Interface mutations in a minibinder against the major pilin PilA

The target was the Tfp pilus assembly protein PilA, a major pilin from Bacteroidota. Its binding site spanned helices, strands and loops, combining a hydrophobic patch with several acidic and amide side chains.

Target sequence: MKRLNILFLIILFMTACQSGDTEQLVTIGNKYSISLPSFLVKASTTLNEDASLQYLHTWKEFYVIVIDESKSEMQKALEDNNLTETYSNDIKGYSDLLLKGFEQSVSISQKSEIKDTLVNNMPARILTINGTAEGINAFYSIAFIQGKERYYQVMAWTLSSKEYEYKDRMNRIMYSFKEL

Starting 75-residue minibinder: NLLKKILEEVVAEGIYNTIKGMDAVYKVLGVIDKNEDESPEEVIEKLKEMLKEAEEKGDKALMKVLKKVIEKFEQ

In silico complex, binder last:
């Protein structure tokens, strides 16, 4: 009788400890929500001046940003630069343009196939990149997501040495994105 | 072309992964390409006028690219 009560308490304690991998829902204005690991905090320094969301954990080396830009901004940029025949104003053209910019700044050692998919019923293009920026070997998970009037880029990165530790969490972040 | 190489260095030193960022890079490249028969000094003067216009319009992405290109040329 007393041994069963002790075993029951141990089981309850172990199940409580197993729920330590928690998430937090972050909502940005009336534009979107995203679920992030609870250990991330809002960045006190600017990671990207154009990001509407910046969360990080410095000594875990886990970083997340979201950039949101309008489809009308895309159209104007393509017209102003005579690029309308090079890039379509859709999720493919948006992702191709922004990946070109990323590839000019990061020395890519490995790039996954792009997965064309849906994130909460929104067209999305998702990939991973291993590369070097400013002497640091990093692993990036990137989702480009098409909303109603806006495009979104969800980017998470860590050290290349932490890829296997964080890749599944980064994938969950990408699929949690929801335009409001 | 010296200014194209400088622009490539500016792009490599930052991450230009936004529509605004790529627009700024292509606009500067366009001016350099249209004036490839002029001296780098003449093209820099055109980029300085473009910077004044960007400052008046509050175009932060274009200002950033232009300032970095001009600063690197004048080093």
């Amino acid at each position: 009788m007393k041994r069963l009560n002790i075993l029951f308490l141990i089981i309850l304690f172990m199940t409580a400890c197993q729920s330590g991998d928690t998430e937090q829902l972050v909502t940005i204005g009336n534009k979107y929500s995203i679920s992030l690991p609870s250990f991330l905090v809002k960045a006190s320094t600017t990671l990207n001046e154009d990001a509407s969301l910046q969360y990080l954990h410095t000594w875990k080396e886990f970083y997340v940003i979201v950039i949101d830009e309008s489809k009308s901004e895309m159209q104007k940029a393509l017209e102003d630069n005579n690029l309308t025949e090079t890039y379509s104003n859709d999720i493919k053209g948006y992702s191709d343009l922004l990946l070109k910019g990323f590839e000019q700044s990061v020395s890519i050692s490995q790039k996954s196939e792009i997965k064309d998919t849906l994130v909460n019923n929104m067209p999305a293009r998702i990939l991973t990149i291993n590369g070097t920026a400013e002497g640091i070997n990093a692993f990036y998970s990137i989702a480009f997501i098409q909303g109603k009037e806006r495009y979104y880029q969800v980017m998470a990165w860590t050290l290349s040495s932490k890829e296997y530790e964080y890749k599944d969490r980064m994938n969950r972040i990408m699929y949690s994105f929801k335009e409001l | 072309n010296l200014l194209k190489k400088i622009l490539e260095e500016v792009v490599a030193e930052g991450i230009y992964n936004t529509i605004k960022g790529m627009d700024a890079v292509y606009k500067v490249l366009g001016v350099i390409d249209k004036n490839e028969d002029e001296s780098p000094e003449e093209v820099i003067e055109k980029l300085k006028e473009m910077l004044k216009e960007a400052e008046e319009k509050g175009d932060k992405a274009l200002m950033k690219v232009l300032k970095k290109v001009i600063e690197k040329f004048e080093q």

All structures and binding outcomes described here were predicted in silico, and none was measured. Each mutant was made from the parent, meaning the best binder up to that point. Residues belong to the binder unless assigned to the target.

1. Asn17Ser+Ile19Val left predicted binding essentially unchanged, and the parent was kept. In the loop before helix 2, Ser17 retained the backbone hydrogen bond to target Gln153 but traded the side-chain bond for contact with target Phe102. Val19, in helix 2, had the same partners as isoleucine, while Lys20 lost its salt bridge to target Glu69.

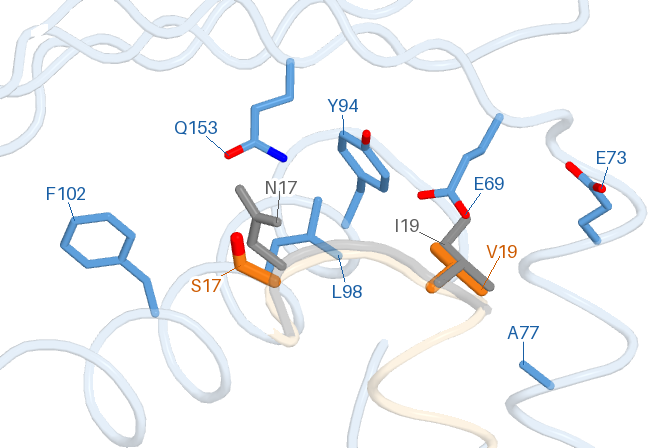
Asn17Ser+Ile19Val near target Glu69, Tyr94, Phe102 and Gln153, with old side chains in gray, new ones in orange and target residues in blue. Only one of the repeated predictions is pictured each time, with dashes for its possible hydrogen bonds; the description keeps to bonds found in a majority of the models.

2. Thr18Leu+Asp23Tyr was strongly disfavored by the calculation. In the parent, loop residue Thr18 hydrogen-bonded to target Asp50, and Asp23 in helix 2 to target Asn81. The mutant could not be placed reliably, so the lost hydroxyl at 18 and the added bulk at either position remained only possible causes.

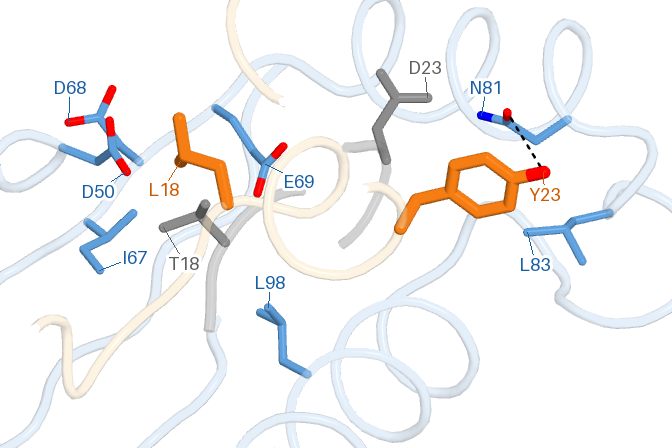
Thr18Leu+Asp23Tyr with target Asp50, Ile67, Asn81 and Leu83.

3. With Val11Pro+Thr18His, the modelled interface deteriorated sharply, and no dependable binding geometry emerged. Proline may have distorted helix 1 where Val11 had met target Gln104 and Ser105, or histidine may have been too large for the space beside target Asp50.

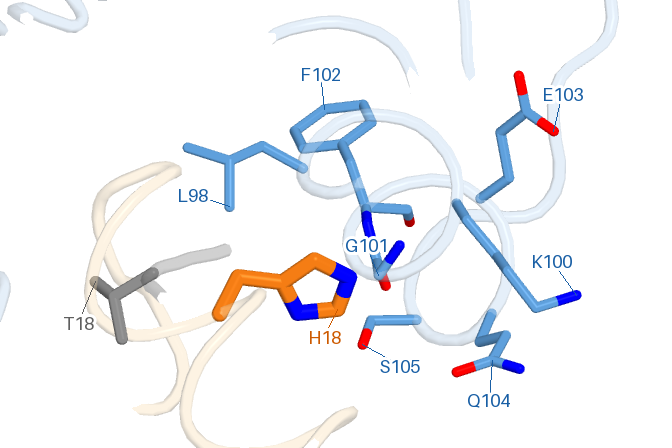
Thr18His, overlaid on the parent's pose, with target Leu98, Gly101, Phe102 and Gln104.

4. Ile19Val alone made no appreciable difference to predicted binding and was not adopted. Valine preserved the backbone hydrogen bond to target Glu69 and the packing against target Glu69, Met74 and Tyr94, suggesting that isoleucine's extra carbon was dispensable. The salt bridge from Lys20 to target Glu69 again disappeared.

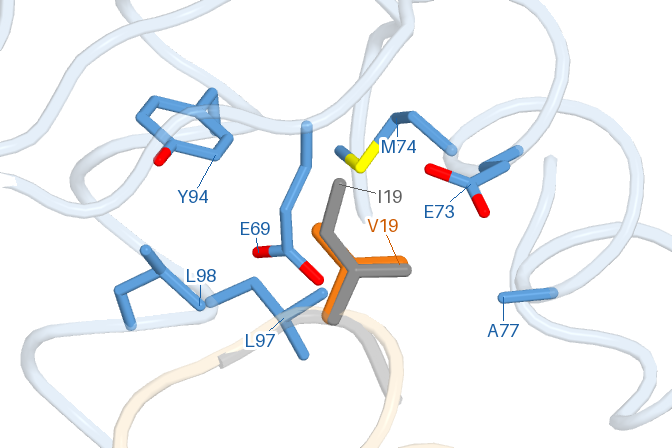
Ile19Val among target Glu69, Met74 and Tyr94.

5. Val11Gly+Ile19Lys was predicted to bind far more weakly, and its position on the target was uncertain. A charge facing target Met74 and Tyr94 would probably be costly to bury, and glycine tends to weaken helices, but the two effects were not separated.

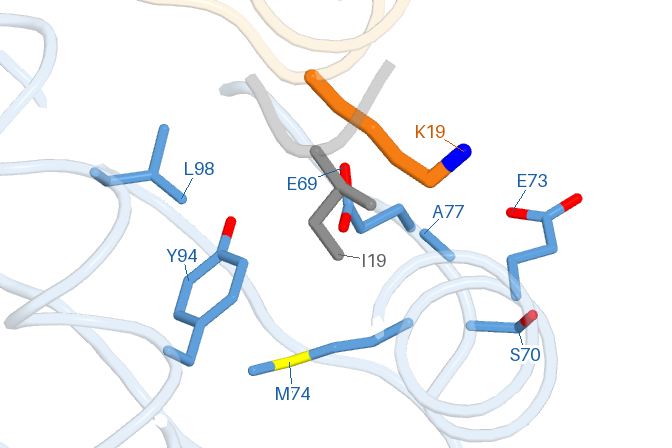
Ile19Lys with target Glu69, Glu73, Met74 and Tyr94.

6. Thr18Ser+Ile19Val improved predicted binding and became the parent. Like threonine, Ser18 hydrogen-bonded to target Asp50 and lay against target Asp50 and Ile67, and Val19 also kept its predecessor's contacts. Because Ile19Val alone had been neutral, the gain pointed to serine, at least alongside valine, although the contacts did not reveal why.

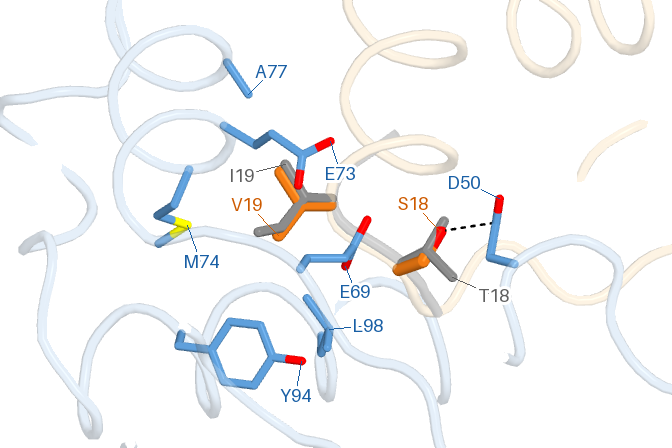
Thr18Ser+Ile19Val beside target Asp50, Glu69, Met74 and Tyr94.

7. Ile15Asn was predicted to stabilize the complex and was carried forward. Isoleucine at this loop position had rested on target Ser105, whereas asparagine hydrogen-bonded to the backbone of target Leu47. Asn17 also gained contact with target Gly101. These gains apparently outweighed the loss of hydrogen bonds from the Val11 and Gly14 backbones to target Ser105, and from Asn17 to target Asn48.

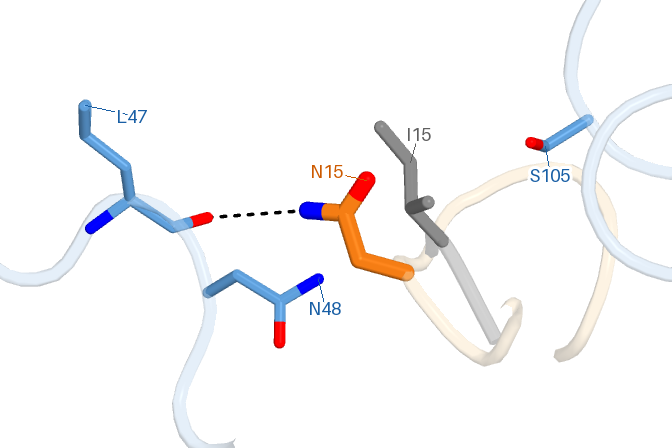
Ile15Asn with target Leu47, Asn48 and Ser105.

8. Val19Ala+Lys27Phe reduced predicted binding. Ala19 still touched target Met74 but no longer packed against target Glu69 or Tyr94. Further along helix 2, Lys27 had formed a salt bridge with target Asp80 and a backbone hydrogen bond to target Asn81, while phenylalanine found no lasting partner. Either loss could have mattered, and new loop contacts with target Asn48 and Glu49 did not compensate.

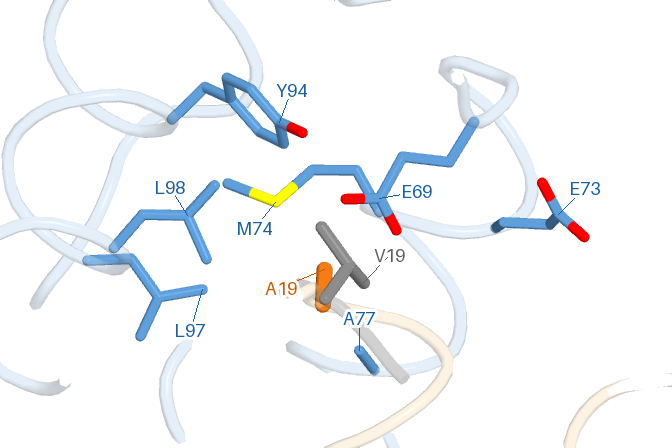
Val19Ala among target Glu69, Met74 and Tyr94.

9. Val11Leu was neutral in the calculation, so the parent stood. Leucine lay against target Gln104 as valine had. Gly14 regained its backbone bond to target Ser105, while Asn15 lost its bond to target Leu47 and Lys64 its salt bridge to target Glu49.

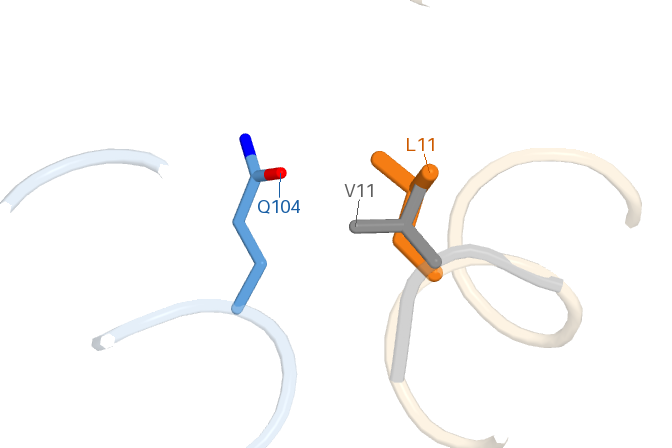
Val11Leu next to target Gln104.

10. Ser18Val+Lys27Arg was predicted to destabilize the complex greatly. Val18 still packed against target Asp50 and Ile67 but had no hydroxyl to offer the carboxylate. Arg27, despite conserving the charge, lost the salt bridge to target Asp80 and only grazed target Asn81. The links from Asn15 to target Leu47 and from Lys20 to target Glu69 also broke, and neither mutation could be blamed alone.

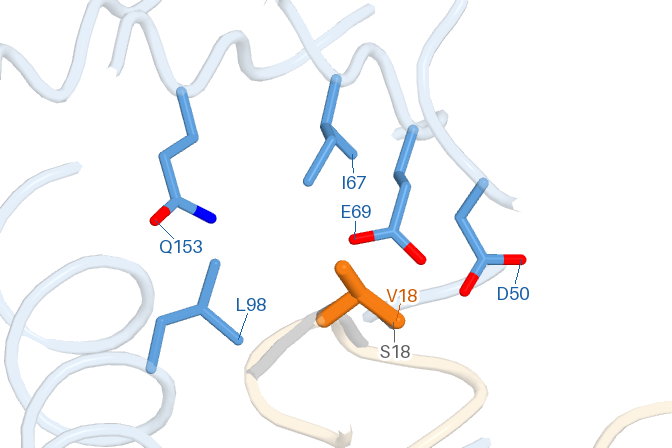
Ser18Val with target Asp50, Ile67 and Glu69.

11. Ser18Arg caused a large drop in predicted binding. Arginine replaced the hydrogen bond to target Asp50 with a salt bridge, but Lys20 lost its bridges to both target Glu69 and Glu73. The long cation probably disturbed the neighboring interactions, suggesting that size mattered more here than complementary charge.

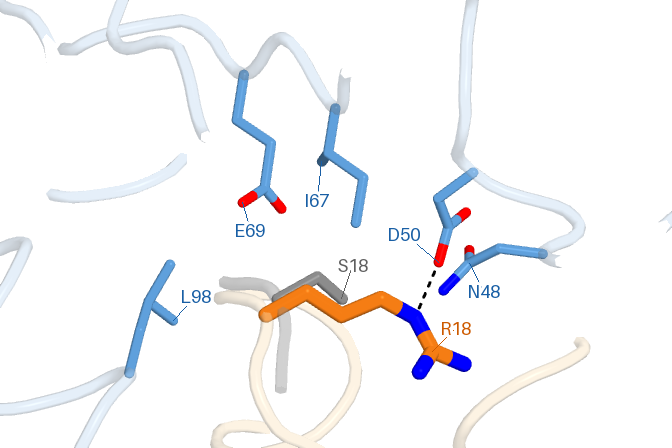
Ser18Arg near target Asn48, Asp50, Ile67 and Glu69.

12. Gly14Leu+Asn17Phe was disfavored by the calculation. Gly14 had only brushed target Ser105, and leucine made no persistent contact. Phe17 packed against target Phe102 and Met155 but gave up contact with target Gly101 and the side-chain hydrogen bond to target Gln153. Asn15 and Lys20 also lost their respective side-chain links to target Leu47 and Glu69. Lost polar bonds or a less flexible loop may have been responsible.

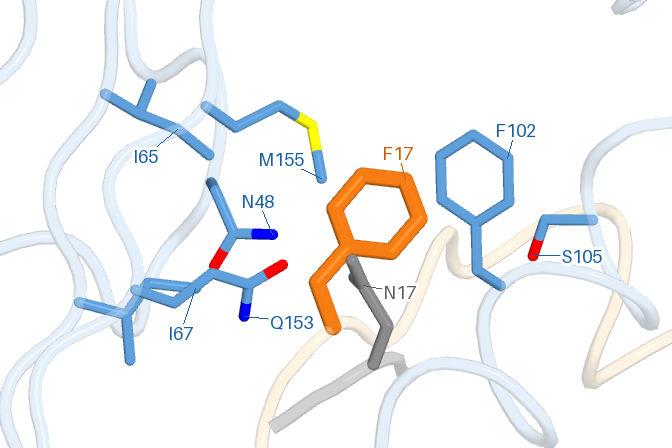
Asn17Phe with target Phe102, Gln153 and Met155.

13. For Ala12Ser+Lys27His, the modelled interface deteriorated severely. Position 12, in helix 1, made only marginal contact before and after. His27 abandoned target Asp80 and Asn81, while Tyr26 parted from target Leu83 and Val11 from target Gln104. Despite new loop contacts with target Asn48 and Glu49, both helices appeared less well anchored.

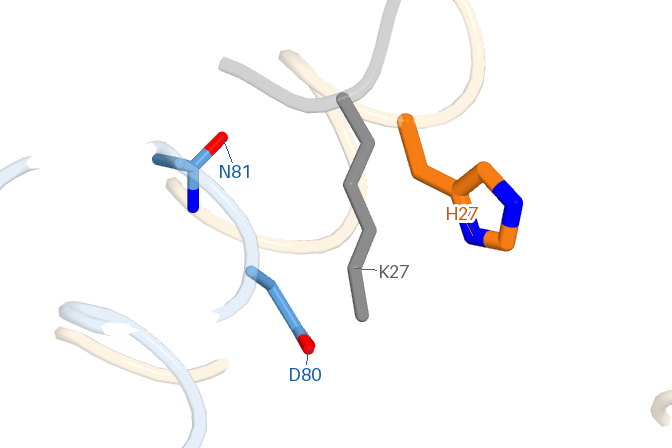
Lys27His with target Asp80 and Asn81.

14. Val11Leu+Met22Gln was predicted to bind more tightly and became the parent. Gln22, in helix 2, preserved methionine's packing against target Leu97 and Gly101 and added a hydrogen bond to target Gln104. Leu11 stayed against that same glutamine, Ala12 formed a backbone-to-backbone bond with it, and Asn17 bonded again to target Asn48. Since Val11Leu alone had been neutral, the new amide was the likely source of the gain, possibly helped by leucine.

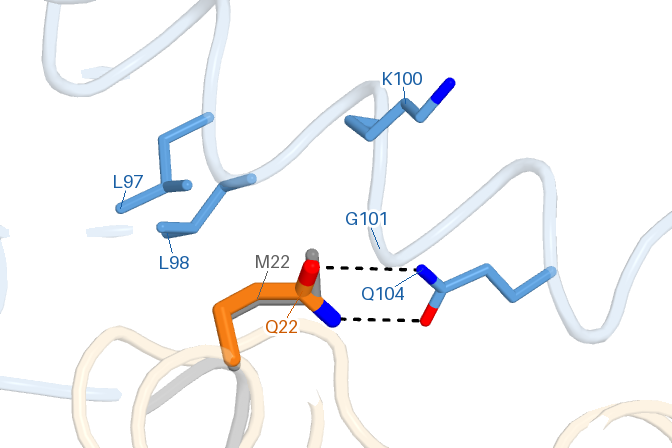
Met22Gln beside target Leu97, Gly101 and Gln104.

15. Predicted binding was reduced by Tyr16Leu+Asn17Ser. Loop position 16 scarcely met the target with either side chain. Ser17 reached the backbone of target Leu98 but lacked asparagine's side-chain bonds to target Asn48 and Gln153, and Ala12 lost its bond to target Gln104. Asn17Ser had been tolerated in mutant 1, so the cost may have come from Leu16 or from the different parent.

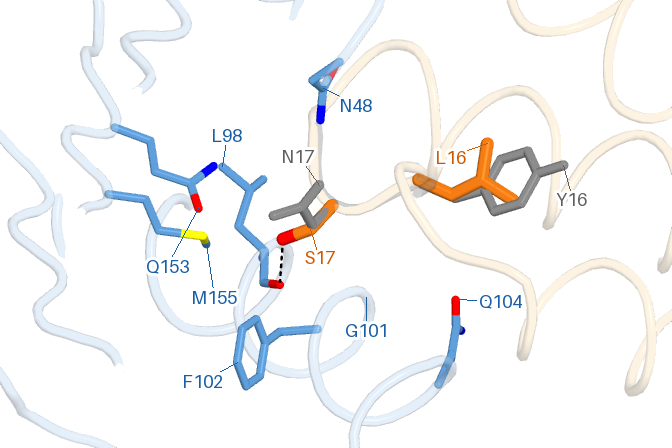
Tyr16Leu+Asn17Ser with target Asn48, Leu98, Gly101 and Gln153.

16. Val19Trp was predicted to bind much more weakly. Tryptophan added a hydrogen bond to target Glu69 and contacts with target Glu73 and Ala77, but it lost target Tyr94, and both Lys20 salt bridges disappeared. The indole seemed too large for a site that accepted valine or isoleucine, intruding on the acidic partners of Lys20.

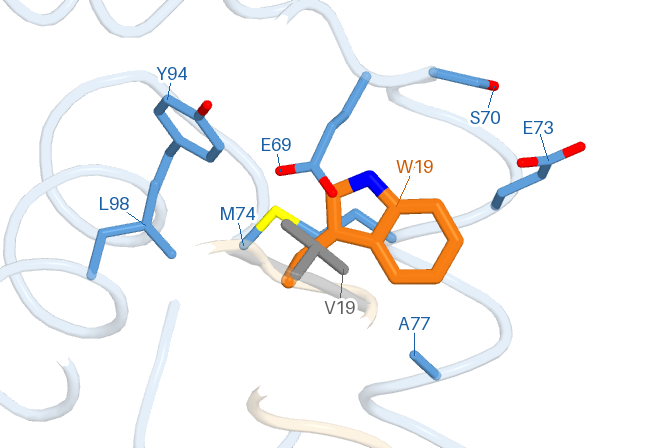
Val19Trp among target Glu69, Glu73, Met74, Ala77 and Tyr94.

17. Gln22Ile+Lys52Asp was heavily disfavored by the calculation. Ile22 packed against target Leu97 and Leu98, leaving target Gly101 and forfeiting the hydrogen bond to target Gln104. Ala12 also lost its bond to that glutamine, and Asn17 its packing against target Gly101 and Phe102. This fitted a role for the Gln22 amide. Position 52, in helix 3, had no stable target contact in either form, but its charge reversal might have affected the fold or the attraction to an acidic site.

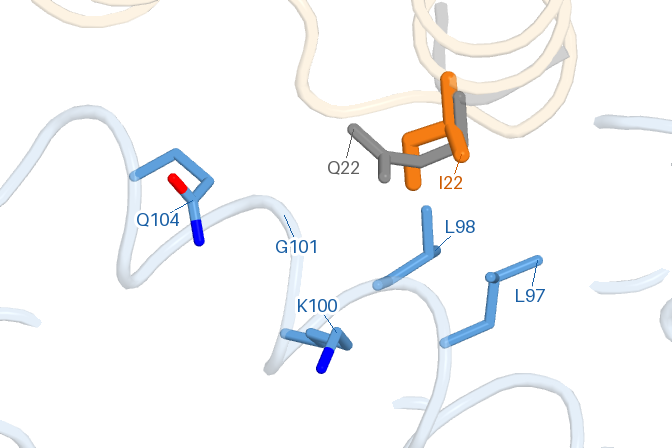
Gln22Ile with target Leu97, Leu98, Gly101 and Gln104.

The best design was mutant 14, which carried Val11Leu+Ile15Asn+Thr18Ser+Ile19Val+Met22Gln and was predicted to bind far more tightly than the starting minibinder.

Final sequence: NLLKKILEEVLAEGNYNSVKGQDAVYKVLGVIDKNEDESPEEVIEKLKEMLKEAEEKGDKALMKVLKKVIEKFEQ

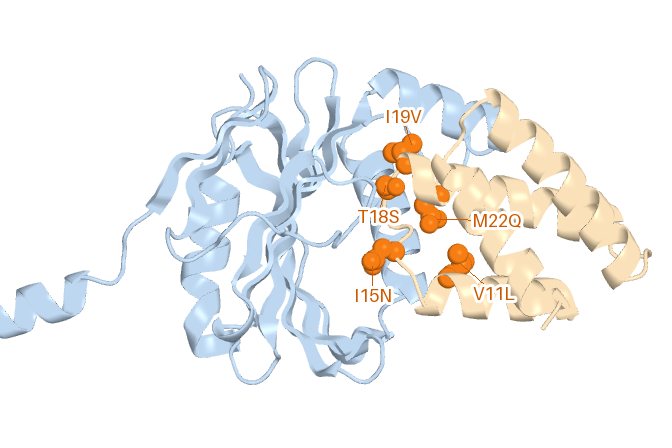
The final complex, with the target in pale blue, the binder in pale orange and side chains that differ from the start as orange spheres.

Overall, the predictions favored an interface carried by the binder's loop at positions 15 to 18 and by helix 2. In the loop, they preferred polar side chains: asparagine at 15 for the backbone of target Leu47, and a small hydroxyl at 18, ideally serine, for target Asp50. Asn17 bonded to target Asn48 and Gln153, although serine was tolerated there in one setting. Helix 2 was best served by a medium-sized aliphatic residue at 19 against target Met74 and Tyr94, and by glutamine at 22 reaching target Gln104, which either valine or leucine at 11 could also contact. The favored designs kept Lys20 facing target Glu69 and Glu73, and Lys27 facing target Asp80, though Lys20 was never mutated and Lys27 only together with other positions.

The clearest thing to avoid was bulk at 18 or 19, which reduced predicted binding even when it brought a new salt bridge or hydrogen bond. With less certainty, because the mutations came in pairs, the predictions also argued against removing the hydroxyl at 18 or the amide at 22, placing alanine or lysine at 19, introducing proline or glycine at 11, and replacing Lys27.